The target was a DUF86 domain-containing protein from Burkholderiaceae.

Target sequence: MDDDVRYLLDMKSRIARIREYTRDGRRALFGSDLLQDAVVRNIELIGYTWTCLSPDYRLRLPDFPWRLIGTRAEYLKHTHDPERLRKLIWLAVRRSVPQLERAIRQQFPELDDDPAQNPAPTAARAGSRPASKRGARAAERAVPAEEQE

Starting minibinder sequence: PESPKAVLQSVIRWLNAGGTEGMTREEAIAKLEEVLARLRAAQAEEPDELLEHVIDLLEMELDLLRR

Co-folded model of the target and the binder:
């Protein structure tokens, strides 16, 4: 029985997908409805996956507002102005996703000890820089100043 | 006189325990306005990145409730 571990690994995988989809930066994200939809879907699935965690696992994380992941996903889904929507998506990428990734690492360090479950270091690149396939430092800076709306 | 960190921790624990779940819409709006006032005071006293994010997210929730 590893349902909670499975859920946490799914969340980590979706964070990595969001980082991959946004690594070429704000302009690339704003120019692609496909990337925008993919980011929103993964945020939604992270929020849903948190609701699937057992109470014991959820209670280990009182220092991060896990419940608000779902609020953000719901807000994005009900934002109908395309310009406002893409700005809000970028804000989530720059502010919320790095905090979420850090929270999982801090609260569940046992998930980082298994190389098969924490593959190649791309997951660790908040603000730098594997020279990923798309190149560019779509550099997720954790600094709020880069989350311009 | 709680420290800004204590305010943030208290709000996060409340949120993760359910937040406004089970309240009427009007009760939830009033509660979120109260919580936001506490968080904004804490942010003004001692700015913090996570505190700012929680404020932003609660403002989104409040906006959803008011629609």
């Amino acid at each position: 029985m590893d349902d909670d571990v499975r859920y946490l690994l799914d969340m980590k995988s979706r964070i990595a997908r969001i980082r991959e989809y946004t690594r070429d930066g704000r302009r690339a994200l704003f120019g692609s409805d496909l990337l925008q939809d993919a980011v929103v879907r993964n945020i939604e699935l992270i929020g849903y996956t948190w609701t699937c965690l057992s109470p014991d696992y959820r209670l280990r994380l009182p220092d991060f507002p896990w419940r608000l992941i779902g609020t953000r996903a719901e807000y994005l889904k009900h934002t109908h102005d395309p310009e406002r929507l893409r700005k809000l998506i970028w804000l989530a990428v720059r502010r919320s996703v790095p905090q979420l990734e850090r929270a999982i690492r801090q609260q569940f360090p046992e998930l980082d000890d298994d190389p098969a479950q924490n593959p190649a270091p791309t997951a660790a690149r908040a603000g730098s820089r594997p020279a990923s396939k798309r190149g560019a430092r779509a550099a997720e800076r954790a600094v709020p100043a880069e989350e311009q709306e | 006189p709680e420290s800004p960190k204590a305010v943030l921790q208290s709000v996060i624990r409340w949120l993760n325990a359910g937040g406004t779940e089970g309240m009427t819409r009007e009760e939830a709006i009033a509660k979120l306005e109260e919580v936001l006032a506490r968080l904004r005071a804490a942010q003004a006293e001692e700015p913090d990145e996570l505190l700012e994010h929680v404020i932003d997210l609660l403002e989104m929730e409040l906006d959803l409730l008011r629609r």

All structures and effects described here were obtained by computation, and none was measured experimentally.

In silico, the first swap, I to L at position 12, left predicted affinity about where it was. In helix 1 of the binder, either side chain lay against the target loop formed by D63, F64 and P65. The pose shifted, bringing binder L50 against target F64 and L91 while binder L15 lost target L68, changes that may have offset one another. The starting sequence remained the working design.

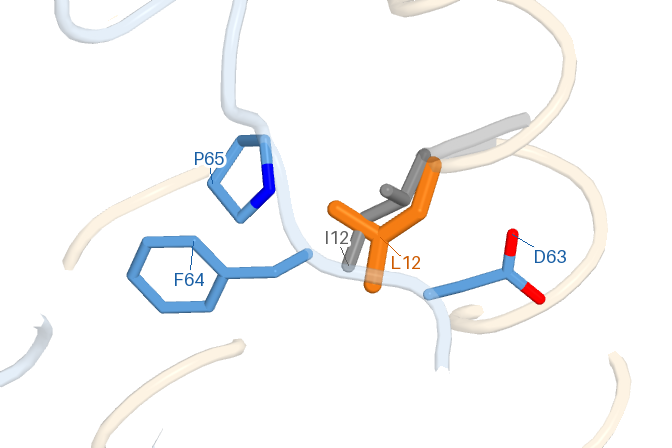
I to L at position 12, with the old binder overlaid on the new pose, the old side chain in gray, the new one in orange, and target D63, F64 and P65 in blue. These views use one predicted model apiece and draw its polar contacts as dashes; the text goes by what most predictions agree on, which may be fewer bonds.

The binder with L to P at position 15 was predicted to underperform the working design. The leucine had rested against target L68, whereas the mutant could not be placed reliably on the target. Proline lacks the amide hydrogen that a helix uses for backbone hydrogen bonding, so it may have distorted helix 1. The swap was dropped.

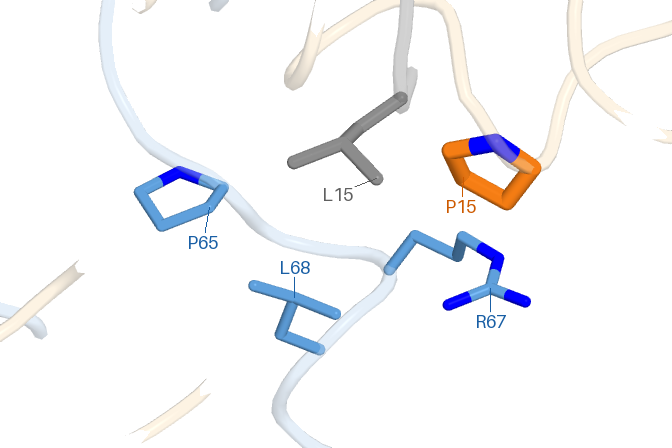
L to P at position 15, overlaid on the earlier pose beside target P65, R67 and L68.

For L to Q at position 15, H to N at position 53 and D to E at position 56 together, predicted affinity improved over the working design. Binder Q15 preserved the packing against target L68 and added a hydrogen bond to target R67. In helix 3, N53 only grazed target R95 and Q99, where histidine had packed against Q99, and position 56 had no stable contact before or after. The new hydrogen bond was a plausible contributor, but no swap was tested alone. All three were carried forward.

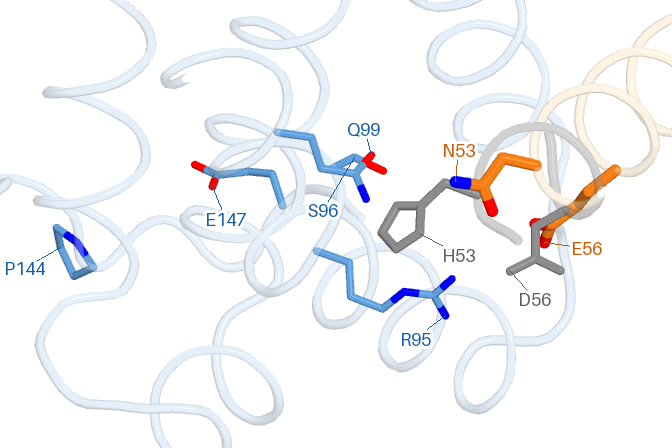
H to N at position 53 and D to E at position 56, with target residues including R95, S96 and Q99.

In the mutant with E to R at position 61, the binder's modelled hold on the target was weaker. The glutamate had formed a salt bridge with target R67 and lain against target T71, which the arginine merely brushed. The hydrogen bond from binder Q15 to target R67 also disappeared. Reversing the charge near that arginine probably contributed, and E61 was kept.

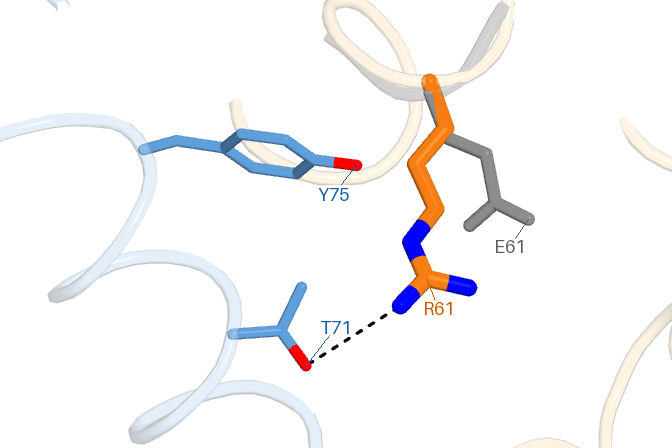
E to R at position 61 near target T71 and Y75, with the old binder overlaid on the new pose.

In silico, combining R to K at position 13, Q to Y at position 15 and L to M at position 64 sharply lowered predicted affinity. Binder R13 had skimmed target D63, Q15 had engaged target R67 and L68, and L64 had lain against target E74 and Y75. No dependable pose emerged. A bulky ring at position 15 may have fitted poorly, but the swaps could not be judged separately, and the set was discarded.

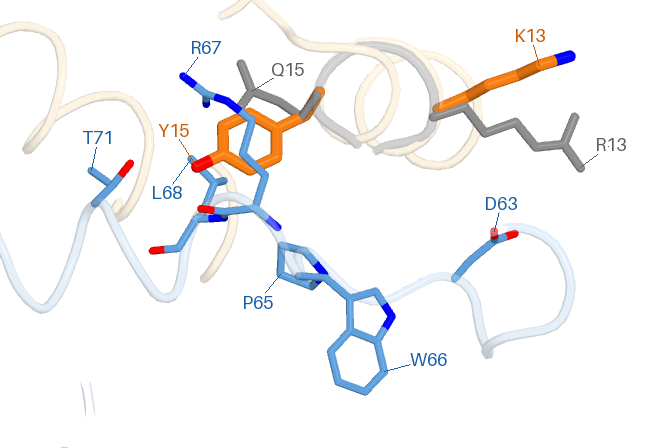
Q to Y at position 15 and R to K at position 13, overlaid on the earlier pose near target D63, R67 and L68.

The binder with D to P at position 63 was predicted to roughly match the working design. The aspartate had hydrogen-bonded to target Y75 and packed against it, while proline made no lasting contact. In the shifted pose, new hydrogen bonds, including binder Q9 to the backbone of target D63 and binder Q15 to target R72, may have compensated. The swap was not adopted.

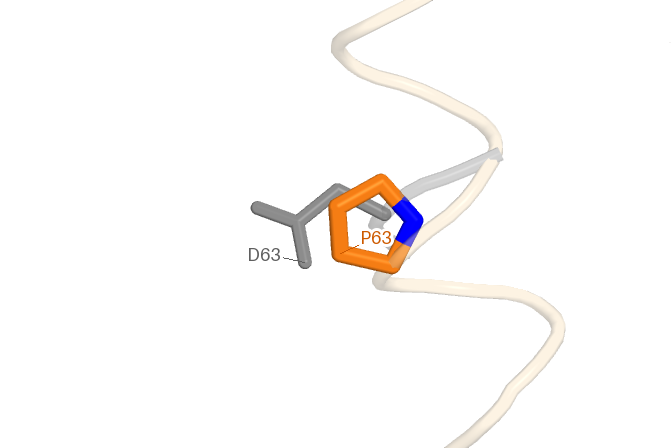
D to P at position 63, with the old binder overlaid on the new pose and no target residue near enough to draw.

For G to E at position 18, N to D at position 53 and D to I at position 63, predicted affinity fell far below that of the working design. Binder G18, in a loop, had lightly touched target R67, N53 had done likewise with target R95 and Q99, and D63 had bonded to target Y75. Although the new acids might have been expected to suit the nearby arginines, the complex could not be modelled with confidence. The cause remained unresolved, and none of the swaps was kept.

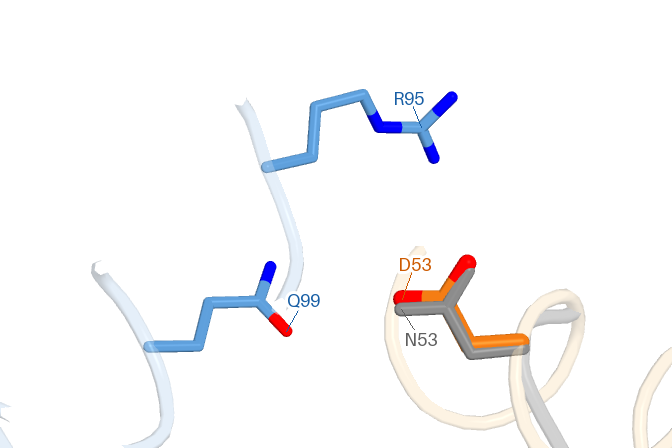
N to D at position 53, overlaid on the earlier pose beside target R95 and Q99.

When I to L at position 12 was tried again, now on the updated working design, the binder's predicted hold was much weaker. The isoleucine had sat against target D63 and F64, and the mutant had no reliable placement. Because the same swap had been neutral in the starting sequence, tolerance for a differently branched side chain appeared to depend on the rest of the binder. I12 stayed.

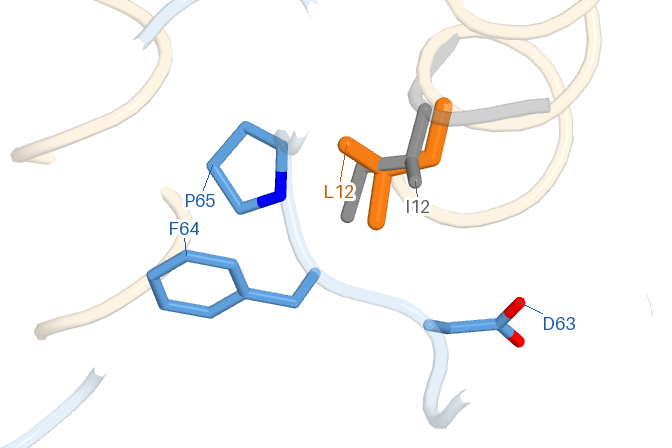
I to L at position 12, overlaid on the earlier pose beside target D63, F64 and P65.

In silico, L to F at position 58 lowered predicted affinity. Both side chains met target L68, but with phenylalanine, binder Q15 and E61 lost their polar links to target R67, and binder L50 left target P65. The larger ring seemed to unsettle its neighbours without finding another partner, so leucine was retained.

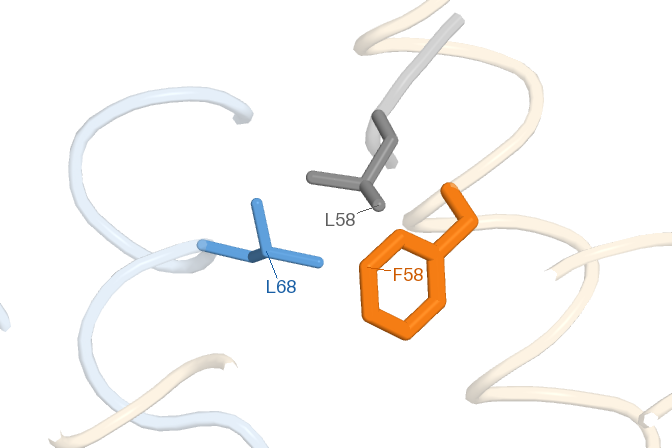
L to F at position 58 beside target L68.

The binder with N to F at position 16 was predicted to underperform the working design by a wide margin. The asparagine had nestled against target W50 and W66 while hydrogen-bonding to the backbone of target F64, W66 and R67. A phenyl ring cannot replace an amide's hydrogen bonds, which probably explained why no credible pose was found. The swap was rejected.

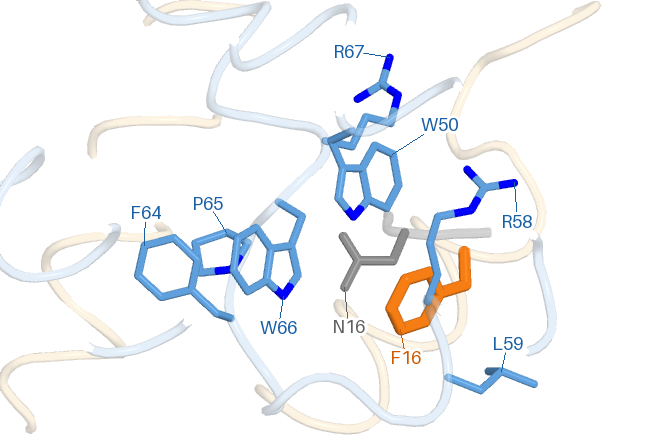
N to F at position 16, overlaid on the earlier pose near target W50, F64, W66 and R67.

For N to Y at position 53, L to I at position 57 and E to F at position 61, computed affinity was greatly diminished. Binder N53 had grazed target R95 and Q99, L57 had leaned on target P65, L68 and R72, and E61 had paired with target R67 and touched T71. The mutant's placement was uncertain. Two aromatic rings and a β-branched residue may have crowded this face of helix 3, though no single swap could be blamed. The working design stood.

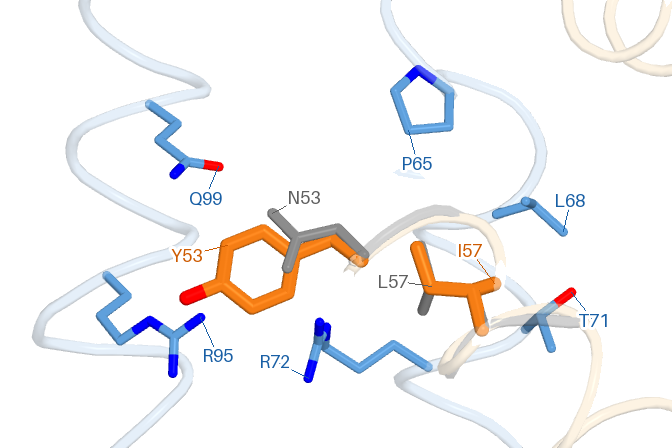
N to Y at position 53 and L to I at position 57, overlaid on the earlier pose near target P65, L68, R72, R95 and Q99.

In the mutant with only L to M at position 64, the binder's modelled hold was stronger. Both residues packed against target E74 and Y75, so the contacts did not explain the gain, although flexible methionine may have fitted that surface more closely. The result suggested that this swap alone had not caused the loss in the earlier mutant that also changed positions 13 and 15. M64 entered the working design.

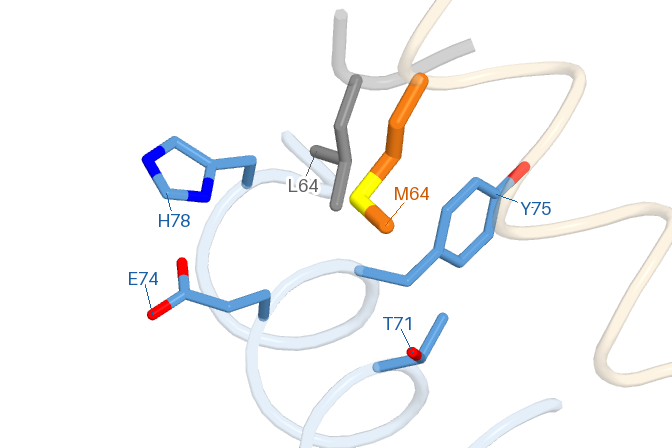
L to M at position 64 with target T71, E74, Y75 and H78.

In silico, M to I at position 60 reduced predicted affinity. Methionine had contacted target Y75, and isoleucine reached target R72 and L76 as well. Elsewhere, however, binder N16 lost its packing against target W66, and binder E21 lost a salt bridge to target R67. These losses may have outweighed the broader local contact, and M60 was kept.

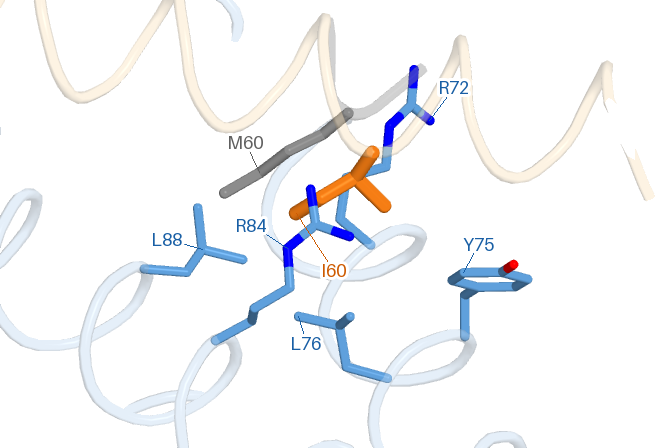
M to I at position 60 with target residues including R72, Y75 and L76.

The binder with L to G at position 57 was predicted to outbind the working design by a large margin. Leucine had pressed against target L68 and R72, whereas glycine made only glancing contact with these and T71. New backbone hydrogen bonds joined binder Q15 and N16 to target R67, and binder E49 to target Q99, although the salt bridge from binder E21 was lost. Glycine usually costs helix stability, but removing bulk here may have let both helices settle better against the target. The swap was carried forward.

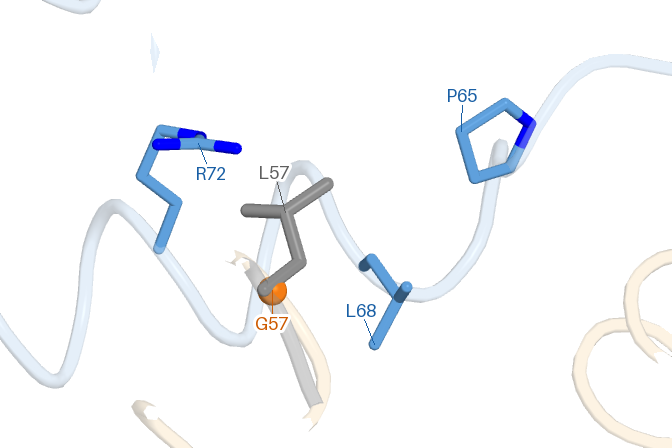
L to G at position 57 with target P65, L68 and R72.

For N to Y at position 16, predicted affinity dropped steeply from that of the working design. Tyrosine still touched target W50 and bonded to the backbone of target F64, but it lost the asparagine's interactions with target W66 and R67. As with phenylalanine, a large ring seemed unable to stand in for the compact amide, and N16 remained.

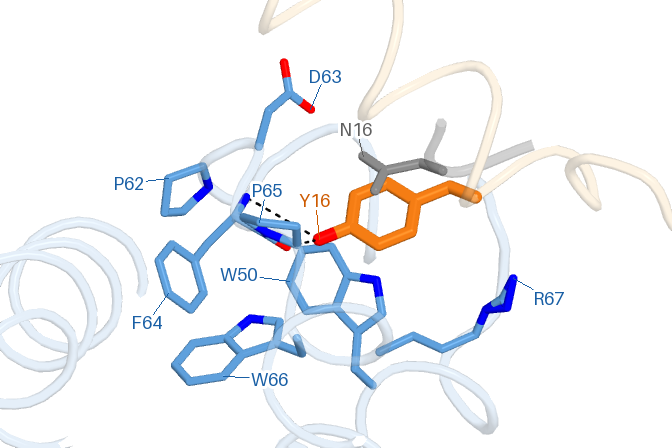
N to Y at position 16 with target residues including W50, F64, W66 and R67.

In the mutant with E to V at position 61, the computed hold on the target was far weaker. By this stage the glutamate only brushed target L68 and T71, and valine had no steady partner, so direct contacts explained little. The pose moved, with binder D48 and E49 gaining salt bridges to target R95 and R94, respectively, while binder N16 lost target W66 and Q15 lost its backbone bond to target R67. As arginine here had also disturbed those helix 1 residues, glutamate may have supported their placement indirectly. It was retained.

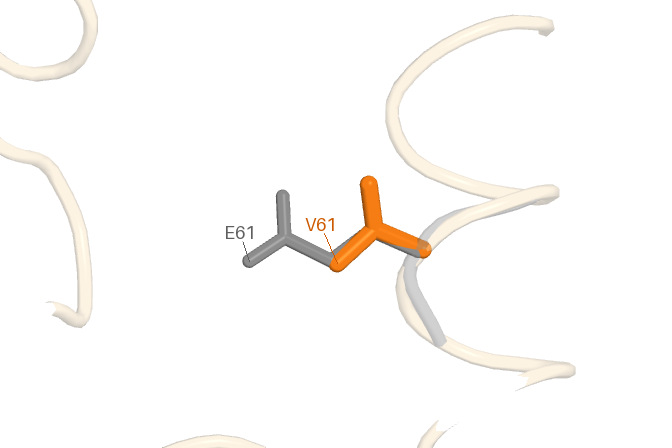
E to V at position 61, with the old binder overlaid on the new pose and no target residue near enough to draw.

In silico, E to F at position 49 greatly lowered predicted affinity. The glutamate, in helix 3, had formed a salt bridge with target R102 and met target Q99 through packing and a backbone hydrogen bond. Phenylalanine kept none of this, and the links from binder E52 to target R95 and binder N53 to target R72 also vanished. An uncharged ring appeared ill suited to this polar, arginine-rich patch, and the swap was dropped.

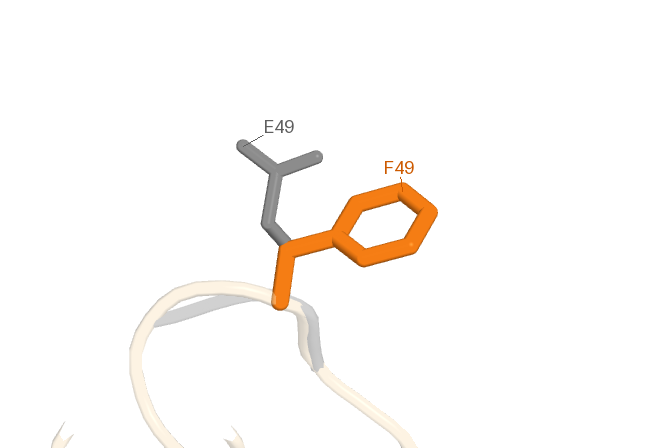
E to F at position 49, with the old binder overlaid on the new pose and no target residue near enough to draw.

The binder with N to E at position 16 was predicted to fall far short of the working design. Glutamate gained a salt bridge to target R58, but it sat near the like charge of target D63 and gave up the asparagine's bonds to the target backbone. The pose shifted, and binder E49 lost target Q99 and R102. A carboxylate cannot donate hydrogen bonds as an amide does, which probably mattered here. N16 was again kept.

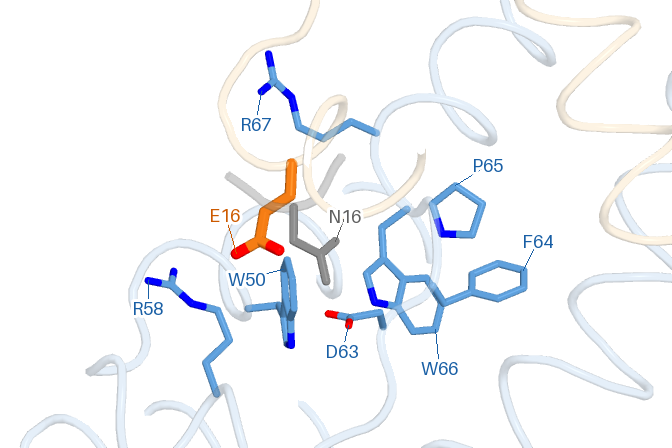
N to E at position 16 with target residues including W50, R58, D63 and R67.

For N to E at position 16, E to D at position 49 and N to D at position 53, predicted affinity was much diminished. Binder N16 had gripped the target backbone, E49 had paired with target R102, and N53 had hydrogen-bonded to target R72 and Q99. No trustworthy pose was obtained. The swap at position 16 had been very costly alone and may have sufficed, leaving the effect of the aspartates unknown. The set was discarded.

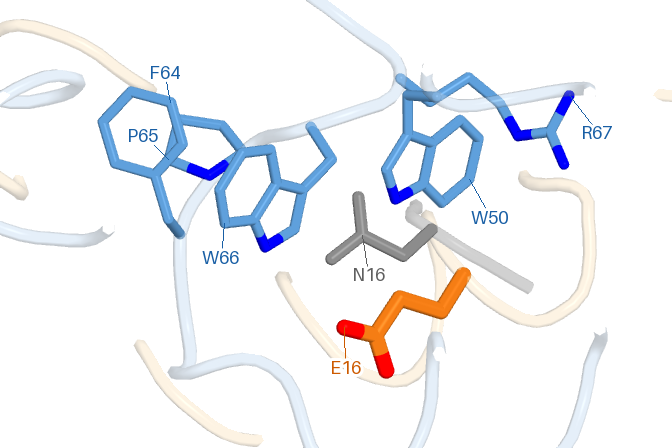
N to E at position 16, overlaid on the earlier pose near target W50, F64, W66 and R67.

The best design overall carried L to Q at position 15, H to N at position 53, D to E at position 56, L to G at position 57 and L to M at position 64. It was predicted to bind far better than the starting sequence, and its interface was modelled with confidence.

Final sequence: PESPKAVLQSVIRWQNAGGTEGMTREEAIAKLEEVLARLRAAQAEEPDELLENVIEGLEMELDMLRR

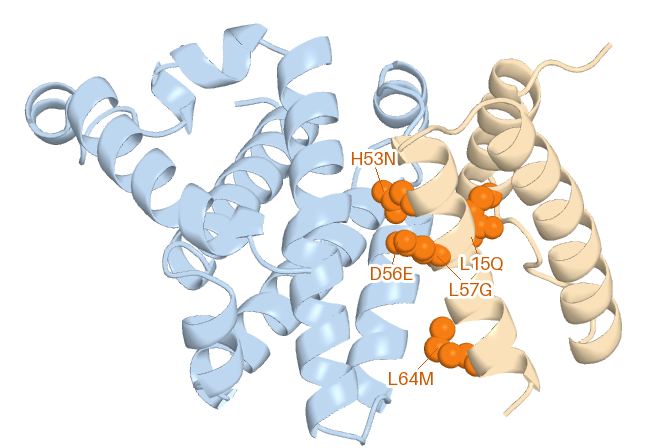
The final complex, with the target in pale blue, the binder in pale orange and side chains that differ from the start as orange spheres.

In helix 1, the predictions favored above all a compact amide at position 16, where asparagine lay against target W50 and W66 and bonded to the backbone of target F64, W66 and R67. Beside it, binder I12 covered target D63 and F64, Q15 met target R67 and L68, and Q9 and R13 made polar contacts with target D63.

In helix 3, the favored design presented acidic and polar residues to the target's basic patch: E49 to target R102, E52 and E56 to target R95, and N53 to target R72 and Q99. Of these, only E49 was tested alone. Aliphatic L50, V54 and L58 covered target F64, P65 and L68, with glycine preferred to leucine at position 57 and glutamate preferred at 61 despite little direct contact. Methionines at 60 and 64 were favored around target Y75, whereas the hydrogen bond from binder D63 appeared dispensable when tested.

The predictions argued against aromatic or acidic residues at position 16, proline at 15, phenylalanine at 49 or 58, isoleucine at 60, arginine or valine at 61 and, once other swaps were present, leucine at 12. New contacts elsewhere generally did not make up for loosening binder Q15 and N16 from the target.